The target is 6-carboxy-5,6,7,8-tetrahydropterin synthase from Bacillales: MKQKYHLVKHFWIACAHRVPNAGKCDRIHGHNYKVTFCIEGSKLDDKGMLIDFRDVKHSIEDKYDHYLLNDFPEFDVDQGGSAPSTEKVAEVFYSIIKDLCLMKINQPKVKWVEVQETNEVFVRYSEELEN

The starting design is an 81-residue minibinder: GVTLLEIEYDVEEKEAVLSFENDEGKKYEAIFLVRREGGKIKVFEIVAPLNGNTITEEDKDKVFAIADEYRKEVIDELLNN

Backbone model:
């Protein structure tokens, strides 16, 4: 099957994170992240969509918007997570969107998630299955 | 357009740096970071302008698109050396 549908959308989310500062107190930084996602699939749902982009947006926004990321277990080193680098943020958001896609009967798949923390640096996260 | 100039691999660090230039002489890079974990290969691609330059959304998308043409070669070189 050569025909695929693509959904590429973005949204903004305002988060804070704590950056360790060697020899100094931790500092809290607030950022507007631009989150872009690419979802692909060969079938649309009964509403003619790969997935409702509002569901994707809300799965992340409702949890993290206007919060300190370090307070969540996935970004808390003391709870087995990782400090919220832009790379880690992209990975976590990808995982959330992947889980949402897995719940859909029409089998959409997240291809990548891109996170822009500054005006100049863009991080994409994606996965390959091992043979 | 945007032109790939060079690919540099660091197999020890599991990192590849792709260097680009646009028609105006602006330089960009794409960095692949690749990790094998839990039965999957995790791929991070980091795109940024160099030397205090800026990058437009159009050039950023072109850099990602060109870098993705090398995605499988990069993964193979870094993980199966």
């Amino acid at each position: 099957m050569k025909q695929k549908y693509h959904l590429v959308k973005h949204f903004w989310i305002a988060c804070a994170h704590r950056v360790p500062n060697a020899g100094k107190c931790d500092r809290i930084h607030g950022h507007n992240y631009k989150v872009t996602f690419c979802i692909e699939g060969s079938k649309l749902d009964d509403k003619g969509m790969l997935i409702d982009f509002r569901d994707v947006k809300h799965s992340i926004e409702d949890k993290y918007d206007h919060y300190l990321l370090n307070d969540f277990p996935e970004f808390d080193v003391d709870q087995g997570g990782s400090a919220p680098s832009t790379e880690k943020v992209a990975e976590v958001f990808y995982s959330i969107i992947k889980d949402l896609c897995l719940m859909k009967i029409n089998q959409p798949k997240v291809k990548w998630v891109e996170v822009q923390e500054t005006n100049e640096v863009f991080v994409r996260y994606s996965e390959e299955l091992e043979n | 357009g945007v032109t790939l100039l060079e690919i540099e691999y660091d197999v020890e660090e599991k990192e590849a740096v792709l260097s680009f230039e646009n028609d105006e002489g602006k330089k960009y890079e794409a960095i692949f970071l690749v990790r094998r974990e839990g039965g999957k290969i995790k791929v991070f691609e980091i795109v940024a302008p160099l030397n205090g330059n800026t990058i437009t959304e159009e050039d950023k998308d072109k850099v990602f698109a060109i870098a993705d043409e090398y995605r499988k070669e990069v993964i193979d070189e870094l993980l199966n050396n």

The site centers on the target's strand from Phe122 to Leu129, flanked by loop residues Glu120 and Glu130. The binder's fourth strand pairs with it, backbone to backbone. Side chains from that strand reach the target's helical Glu87 and Glu91, while the binder's helix lies over target Glu114, Phe122 and Arg124.

Every structure and binding outcome here is computed, not measured. Each round makes substitutions in the parent sequence, meaning the best binder so far, and is compared with it.

Problem 1. For predicted binding, is the Glu45Gln, Glu57Lys, Asp61Glu variant an upgrade or a downgrade?

Solution. Neither; a sideways move, and the parent stays. Gln45 keeps the backbone hydrogen bond to target Arg124, and Glu61 preserves the helix's salt bridge to that arginine. Lys57 gives up the salt bridge to target Lys34, which suggests that this pairing is dispensable.

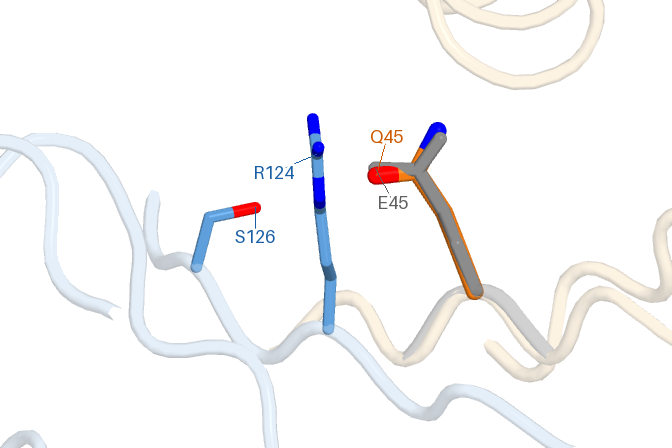
Glu45Gln near target Arg124 and Ser126, with the old side chain gray, the new one orange and target residues blue. Throughout, dashed lines are the polar contacts of just the one model drawn; only those that persist from model to model count as bonds in the text.

Problem 2. Do Arg36Pro and Ile41Met help or harm predicted binding?

Solution. They harm it and are dropped. Arg36, on the binder's third strand, forms a salt bridge with target Glu130, which proline only grazes. Met41 keeps its backbone bond to target Glu128 and adds packing against Glu128 and Glu130. The lost charge pair, or proline's poor fit in a strand, may outweigh that gain.

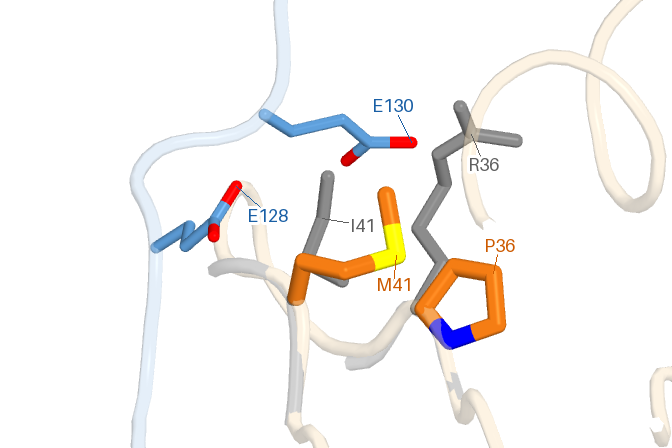
Ile41Met and Arg36Pro with target Glu128 and Glu130.

Problem 3. Would Glu45Pro and Phe64Ile tighten or loosen the modelled grip on the target?

Solution. Loosen it greatly, so the parent stays. The variant has no reliable placement on the target. In the parent, Glu45 bonds through its backbone to target Arg124, and Phe64 rests on target Phe122 and Arg124. Proline lacks the amide hydrogen used in strand pairing, making it the likelier culprit, though removing the aromatic ring could also hurt.

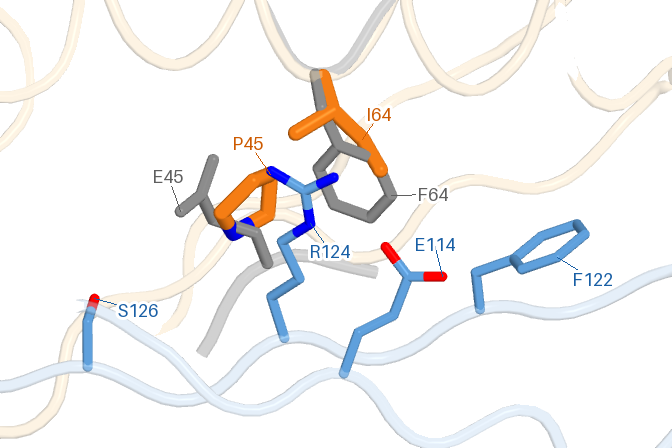
Glu45Pro and Phe64Ile laid onto the parent's pose, with target Glu114, Phe122, Arg124 and Ser126.

Problem 4. True or false: with Glu45Asp, Ile46Asp and Glu57Arg, the binder is predicted to bind less well than its parent.

Solution. True, far less well, and the variant is discarded. Ile46 lies against target Glu87 and Val123, so aspartate there puts a negative charge beside another, a plausible source of repulsion. Asp45 retains its backbone bond, although aspartate generally suits strands poorly. Arg57 loses target Lys34, and the bridge from binder Asp61 to target Arg124 also disappears.

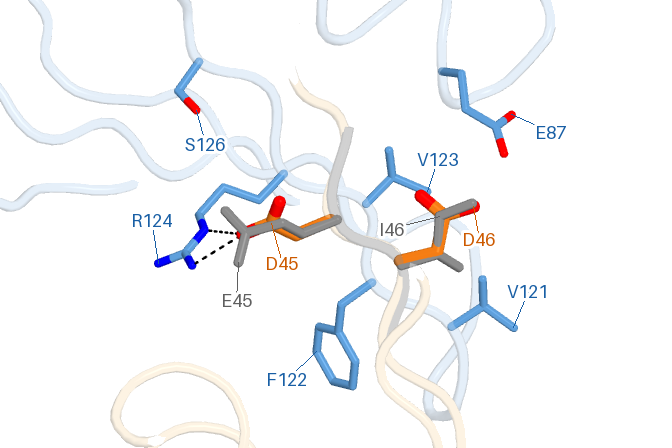
Ile46Asp and Glu45Asp with target Glu87, Val121 through Arg124, and Ser126.

Problem 5. Is the Arg36Lys, Phe44Tyr, Glu57Asp variant a predicted upgrade or downgrade?

Solution. Neither, and the parent is kept. Lys36 and Asp57 conserve their charges and their salt bridges to target Glu130 and Lys34, respectively. Tyr44 sits against target Glu87, Glu91 and Tyr125 as phenylalanine does, and adds a hydrogen bond to Glu91, without a net gain in this combination.

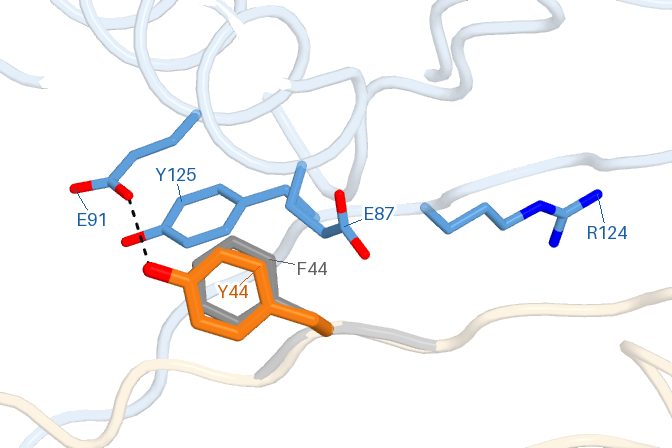
Phe44Tyr with target Glu87, Glu91, Arg124 and Tyr125.

Problem 6. Are Val43Ile, Phe44Tyr and Glu45Val expected to help or harm binding?

Solution. They help, and this variant becomes the parent sequence. Ile43 keeps the backbone bond to target Ser126 while its longer side chain reaches Glu127 and Glu128. Tyr44 again hydrogen-bonds to target Glu91, and Val45 maintains the pairing with Arg124. Binder Ile55 now settles against target Phe122. Valine's preference for strands may steady the binding edge, but no substitution can be credited alone.

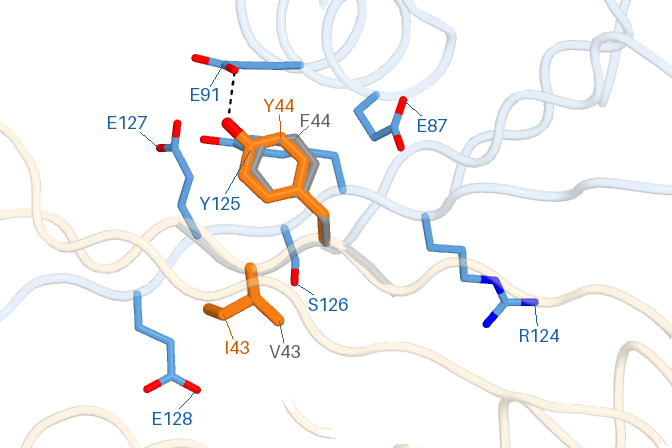
Phe44Tyr and Val43Ile with target Glu87, Glu91 and Arg124 through Glu128.

Problem 7. Would Glu24Asp and Arg36Lys tighten or loosen the predicted grip?

Solution. Neither, likely, so they are not carried forward. Loop position 24 has no lasting contact with the target in either form. Lys36 reproduces arginine's packing and salt bridge with target Glu130, suggesting that either positive side chain serves.

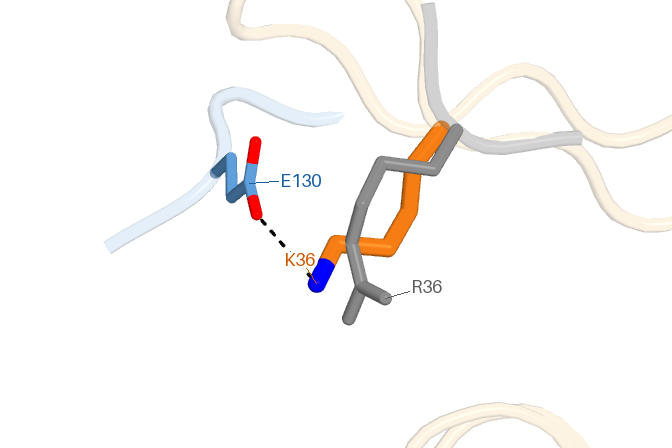
Arg36Lys beside target Glu130.

Problem 8. True or false: Gly39Lys and Val45Thr leave the binder with weaker predicted binding than its parent.

Solution. False; it is predicted to bind about as well, and the parent stands. Loop position 39 and strand position 45 keep their backbone bonds to target Glu130 and Arg124, respectively. Such bonds can survive a change of side chain, and threonine shares valine's branched shape. Binder Arg36 stops packing against target Glu130, with no evident cost.

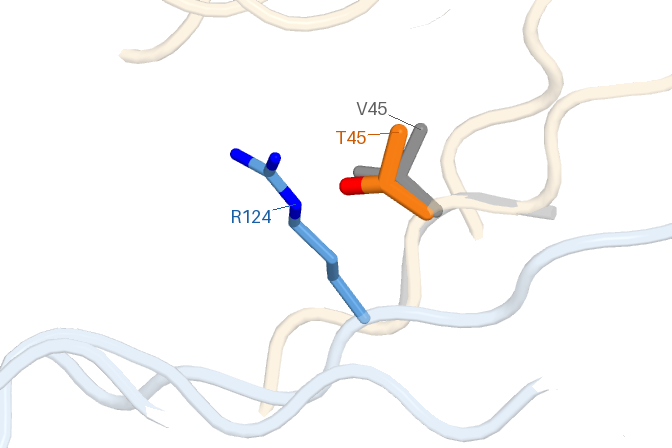
Val45Thr beside target Arg124.

Problem 9. For modelled binding, is the Val11Pro, Ala48Ser variant an upgrade or a downgrade?

Solution. An upgrade, and it becomes the parent sequence. The contacts do not explain why. Position 11 lies in a loop with no persistent target contact, and position 48, on the pairing strand, only brushes target Glu120 and Val121 before and after. Proline might stiffen the loop, or serine might subtly adjust the strand.

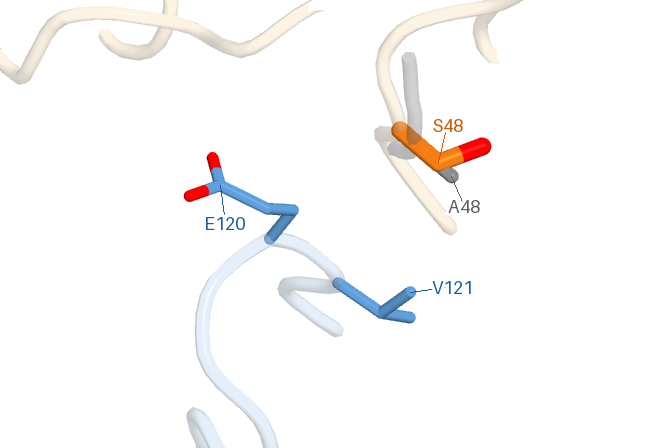
Ala48Ser near target Glu120 and Val121.

Problem 10. Do Lys26Asn and Ile46Ser help or harm computed binding?

Solution. Neither, really, and the parent remains. Position 26, on the third strand, does not engage the target. Ser46 gives up isoleucine's packing against target Glu87 and Val123 and just skims Phe122 and Val123. Since that is tolerated, any harm from Asp46 in round 4 probably reflects charge more than lost bulk.

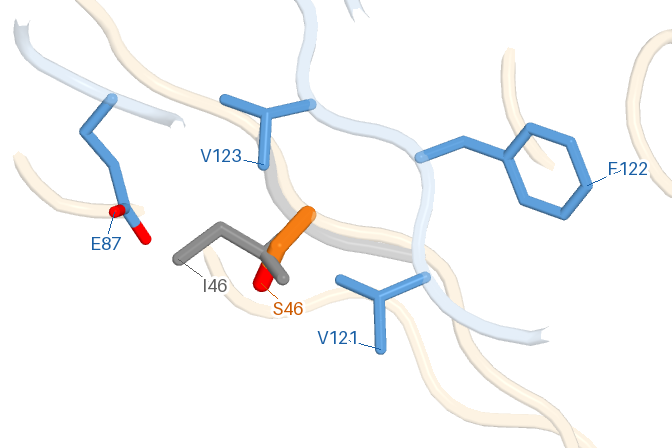
Ile46Ser with target Glu87, Val121, Phe122 and Val123.

Problem 11. Would Leu5Glu, Ile46Ser and Ile75Val tighten or loosen the expected grip?

Solution. Neither, likely; the parent is unchanged. Position 5, on the first strand, makes no stable target contact, and Val75 in the helix loses only a glancing touch on target Glu128. Ser46 again sheds its packing, and binder Ile43 comes away from target Glu127. These contacts appear to be expendable.

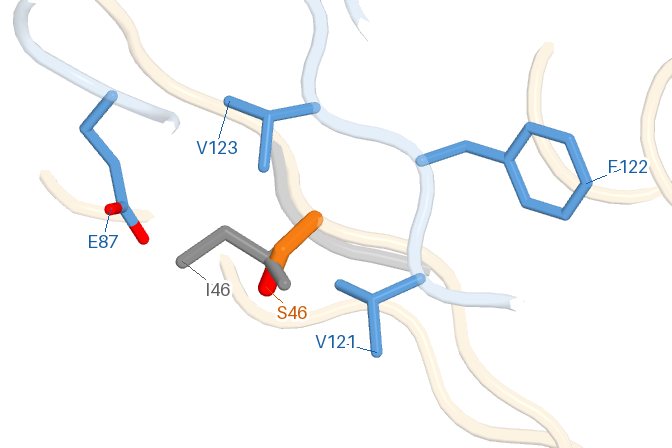
Ile46Ser beside target Glu87 and Val121 through Val123.

Problem 12. True or false: with Lys42Tyr and Lys60Asn, predicted binding falls below the parent's.

Solution. True, far below, and both are dropped. Tyr42 lies against target Tyr125 and Glu127 but cannot replace lysine's salt bridge to Glu91. In the helix, Asn60 still touches target Phe122 but loses the packing and salt bridge with Glu114. Binder Asp61 also loses its bridge to target Arg124. Removing positive charges from this acidic surface is the probable cause, though the share of each lysine is unknown.

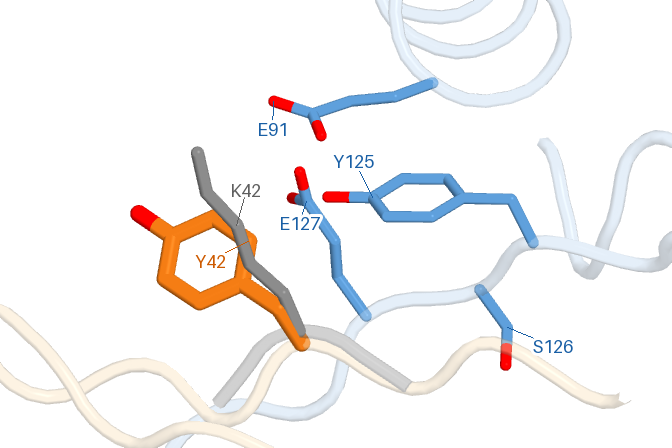
Lys42Tyr with target Glu91, Tyr125, Ser126 and Glu127.

Problem 13. Is the Gly39Ala, Val45Pro variant an upgrade or a downgrade in predicted binding?

Solution. A large downgrade, so the parent stays. No dependable bound arrangement emerges, whereas the parent's Gly39 and Val45 make backbone bonds to target Glu130 and Arg124. Position 39 accepts the larger lysine in round 8, so alanine is an unlikely cause. Proline at 45, shared with round 3, probably breaks the strand pairing.

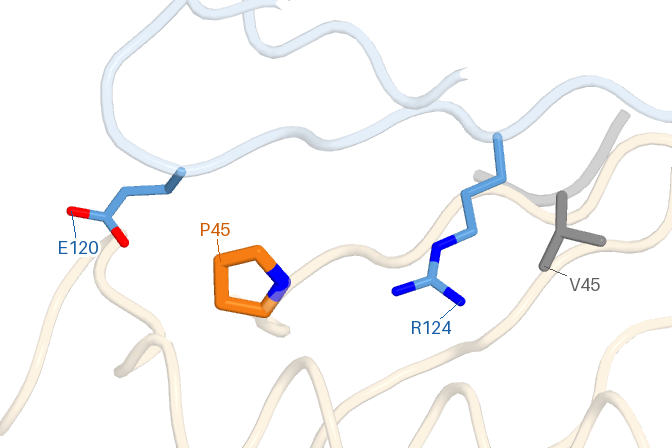
Val45Pro laid onto the parent's pose, with target Glu120 and Arg124.

Problem 14. Are Ser48Ala and Glu57Asp predicted to help or harm binding?

Solution. They harm it and are set aside. The contacts offer no explanation: Ala48 brushes target Glu120 and Val121 as serine does, and Asp57 keeps the bridge to target Lys34. Asp57 shows no apparent cost in round 5, while Ala48 undoes part of round 9, which hints that Ser48 matters without proving it.

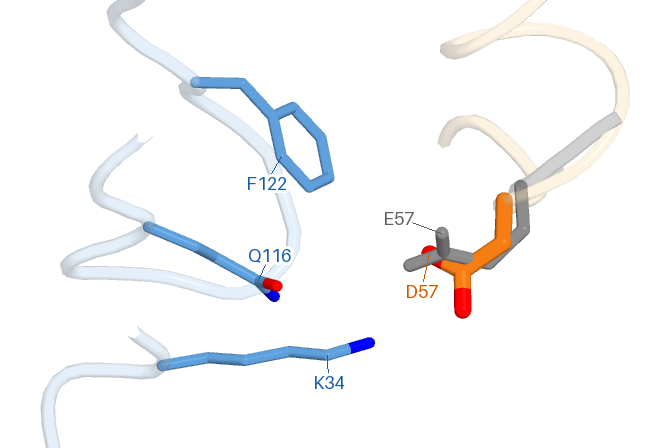
Glu57Asp with target Lys34, Gln116 and Phe122.

Problem 15. Would Lys42Arg and Tyr44Met tighten or loosen the modelled grip?

Solution. Loosen it, and the parent is retained. Arg42 preserves the salt bridge to target Glu91 and adds a hydrogen bond to Tyr125. Met44 touches target Glu87, Val123 and Tyr125 but loses tyrosine's packing and hydrogen bond with Glu91. A flexible chain may fill this spot less well than a flat ring, although arginine could share the blame.

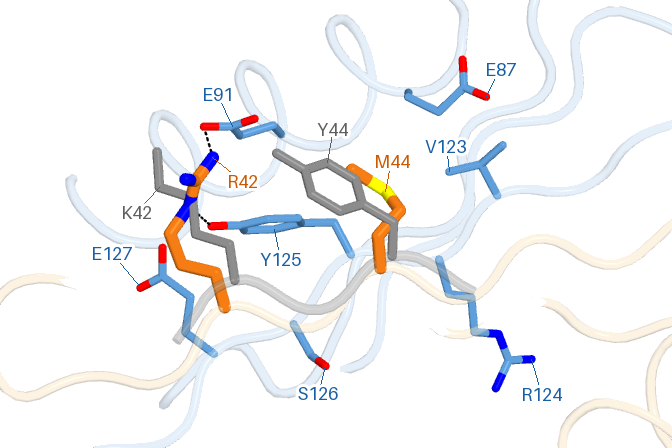
Tyr44Met and Lys42Arg with target Glu87, Glu91 and Val123 through Glu127.

Problem 16. True or false: with Arg36Gln, Ile55Asn and Phe64Leu, the binder is expected to bind less well than its parent.

Solution. True, and the parent stays. Gln36 trades the salt bridge with target Glu130 for a hydrogen bond. Loop residue Asn55 remains against target Phe122 and gains a bond to the Glu120 backbone. Leu64 keeps touching target Phe122 and Arg124 but misses Glu114, which the parent's Phe64 reaches, and binder Asp61 loses its bridge to Arg124. The new hydrogen bonds seem not to repay the lost charge pairs and aromatic surface.

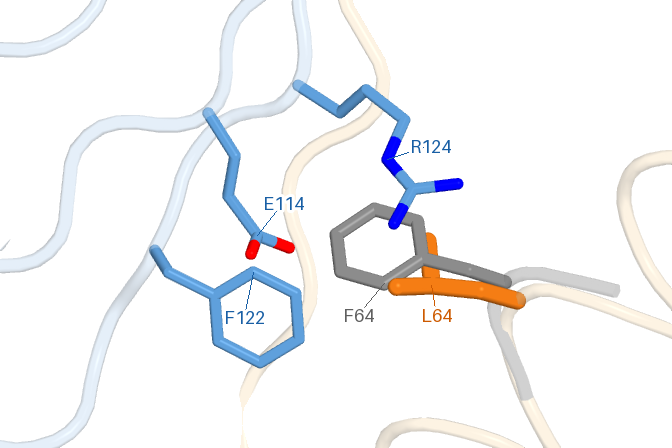
Phe64Leu with target Glu114, Phe122 and Arg124.

The best design overall comes from round 9. It carries Val11Pro, Val43Ile, Phe44Tyr, Glu45Val and Ala48Ser, has a confidently modelled interface, and is predicted to bind better than the starting design.

Its sequence is: GVTLLEIEYDPEEKEAVLSFENDEGKKYEAIFLVRREGGKIKIYVIVSPLNGNTITEEDKDKVFAIADEYRKEVIDELLNN

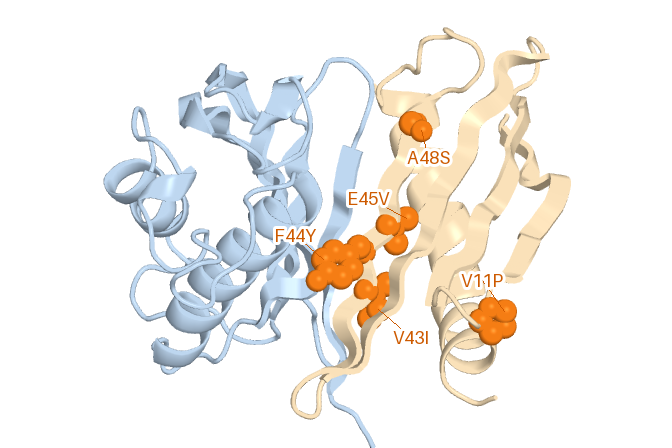
The whole final complex, with the target pale blue, the binder pale orange and side chains that differ from the start as orange spheres.

Against this target, the predictions favor an unbroken pairing strand, with binder positions 41, 43, 45 and 47 bonding to the backbone of target Glu128, Ser126, Arg124 and Phe122. Branched side chains suit it: isoleucine at 43, and valine or threonine at 45. Position 44 appears to want an aromatic ring against target Glu87, Glu91 and Tyr125, with tyrosine in the best design. Pro11 and Ser48 are favored together, for reasons the contacts leave open.

Around that strand, the predictions favor positive side chains at binder positions 36, 42 and 60, facing target Glu130, Glu91 and Glu114. They also favor an acid at 61 for target Arg124, and phenylalanine at 64 over target Phe122 and Arg124. Position 57 appears more forgiving, and 46 accepts isoleucine or serine. Although these preferences are inferred from combined substitutions, the changes to avoid are proline in the interface strands, especially at 45, a negative charge at 46 beside target Glu87, and removing Lys42 and Lys60 together.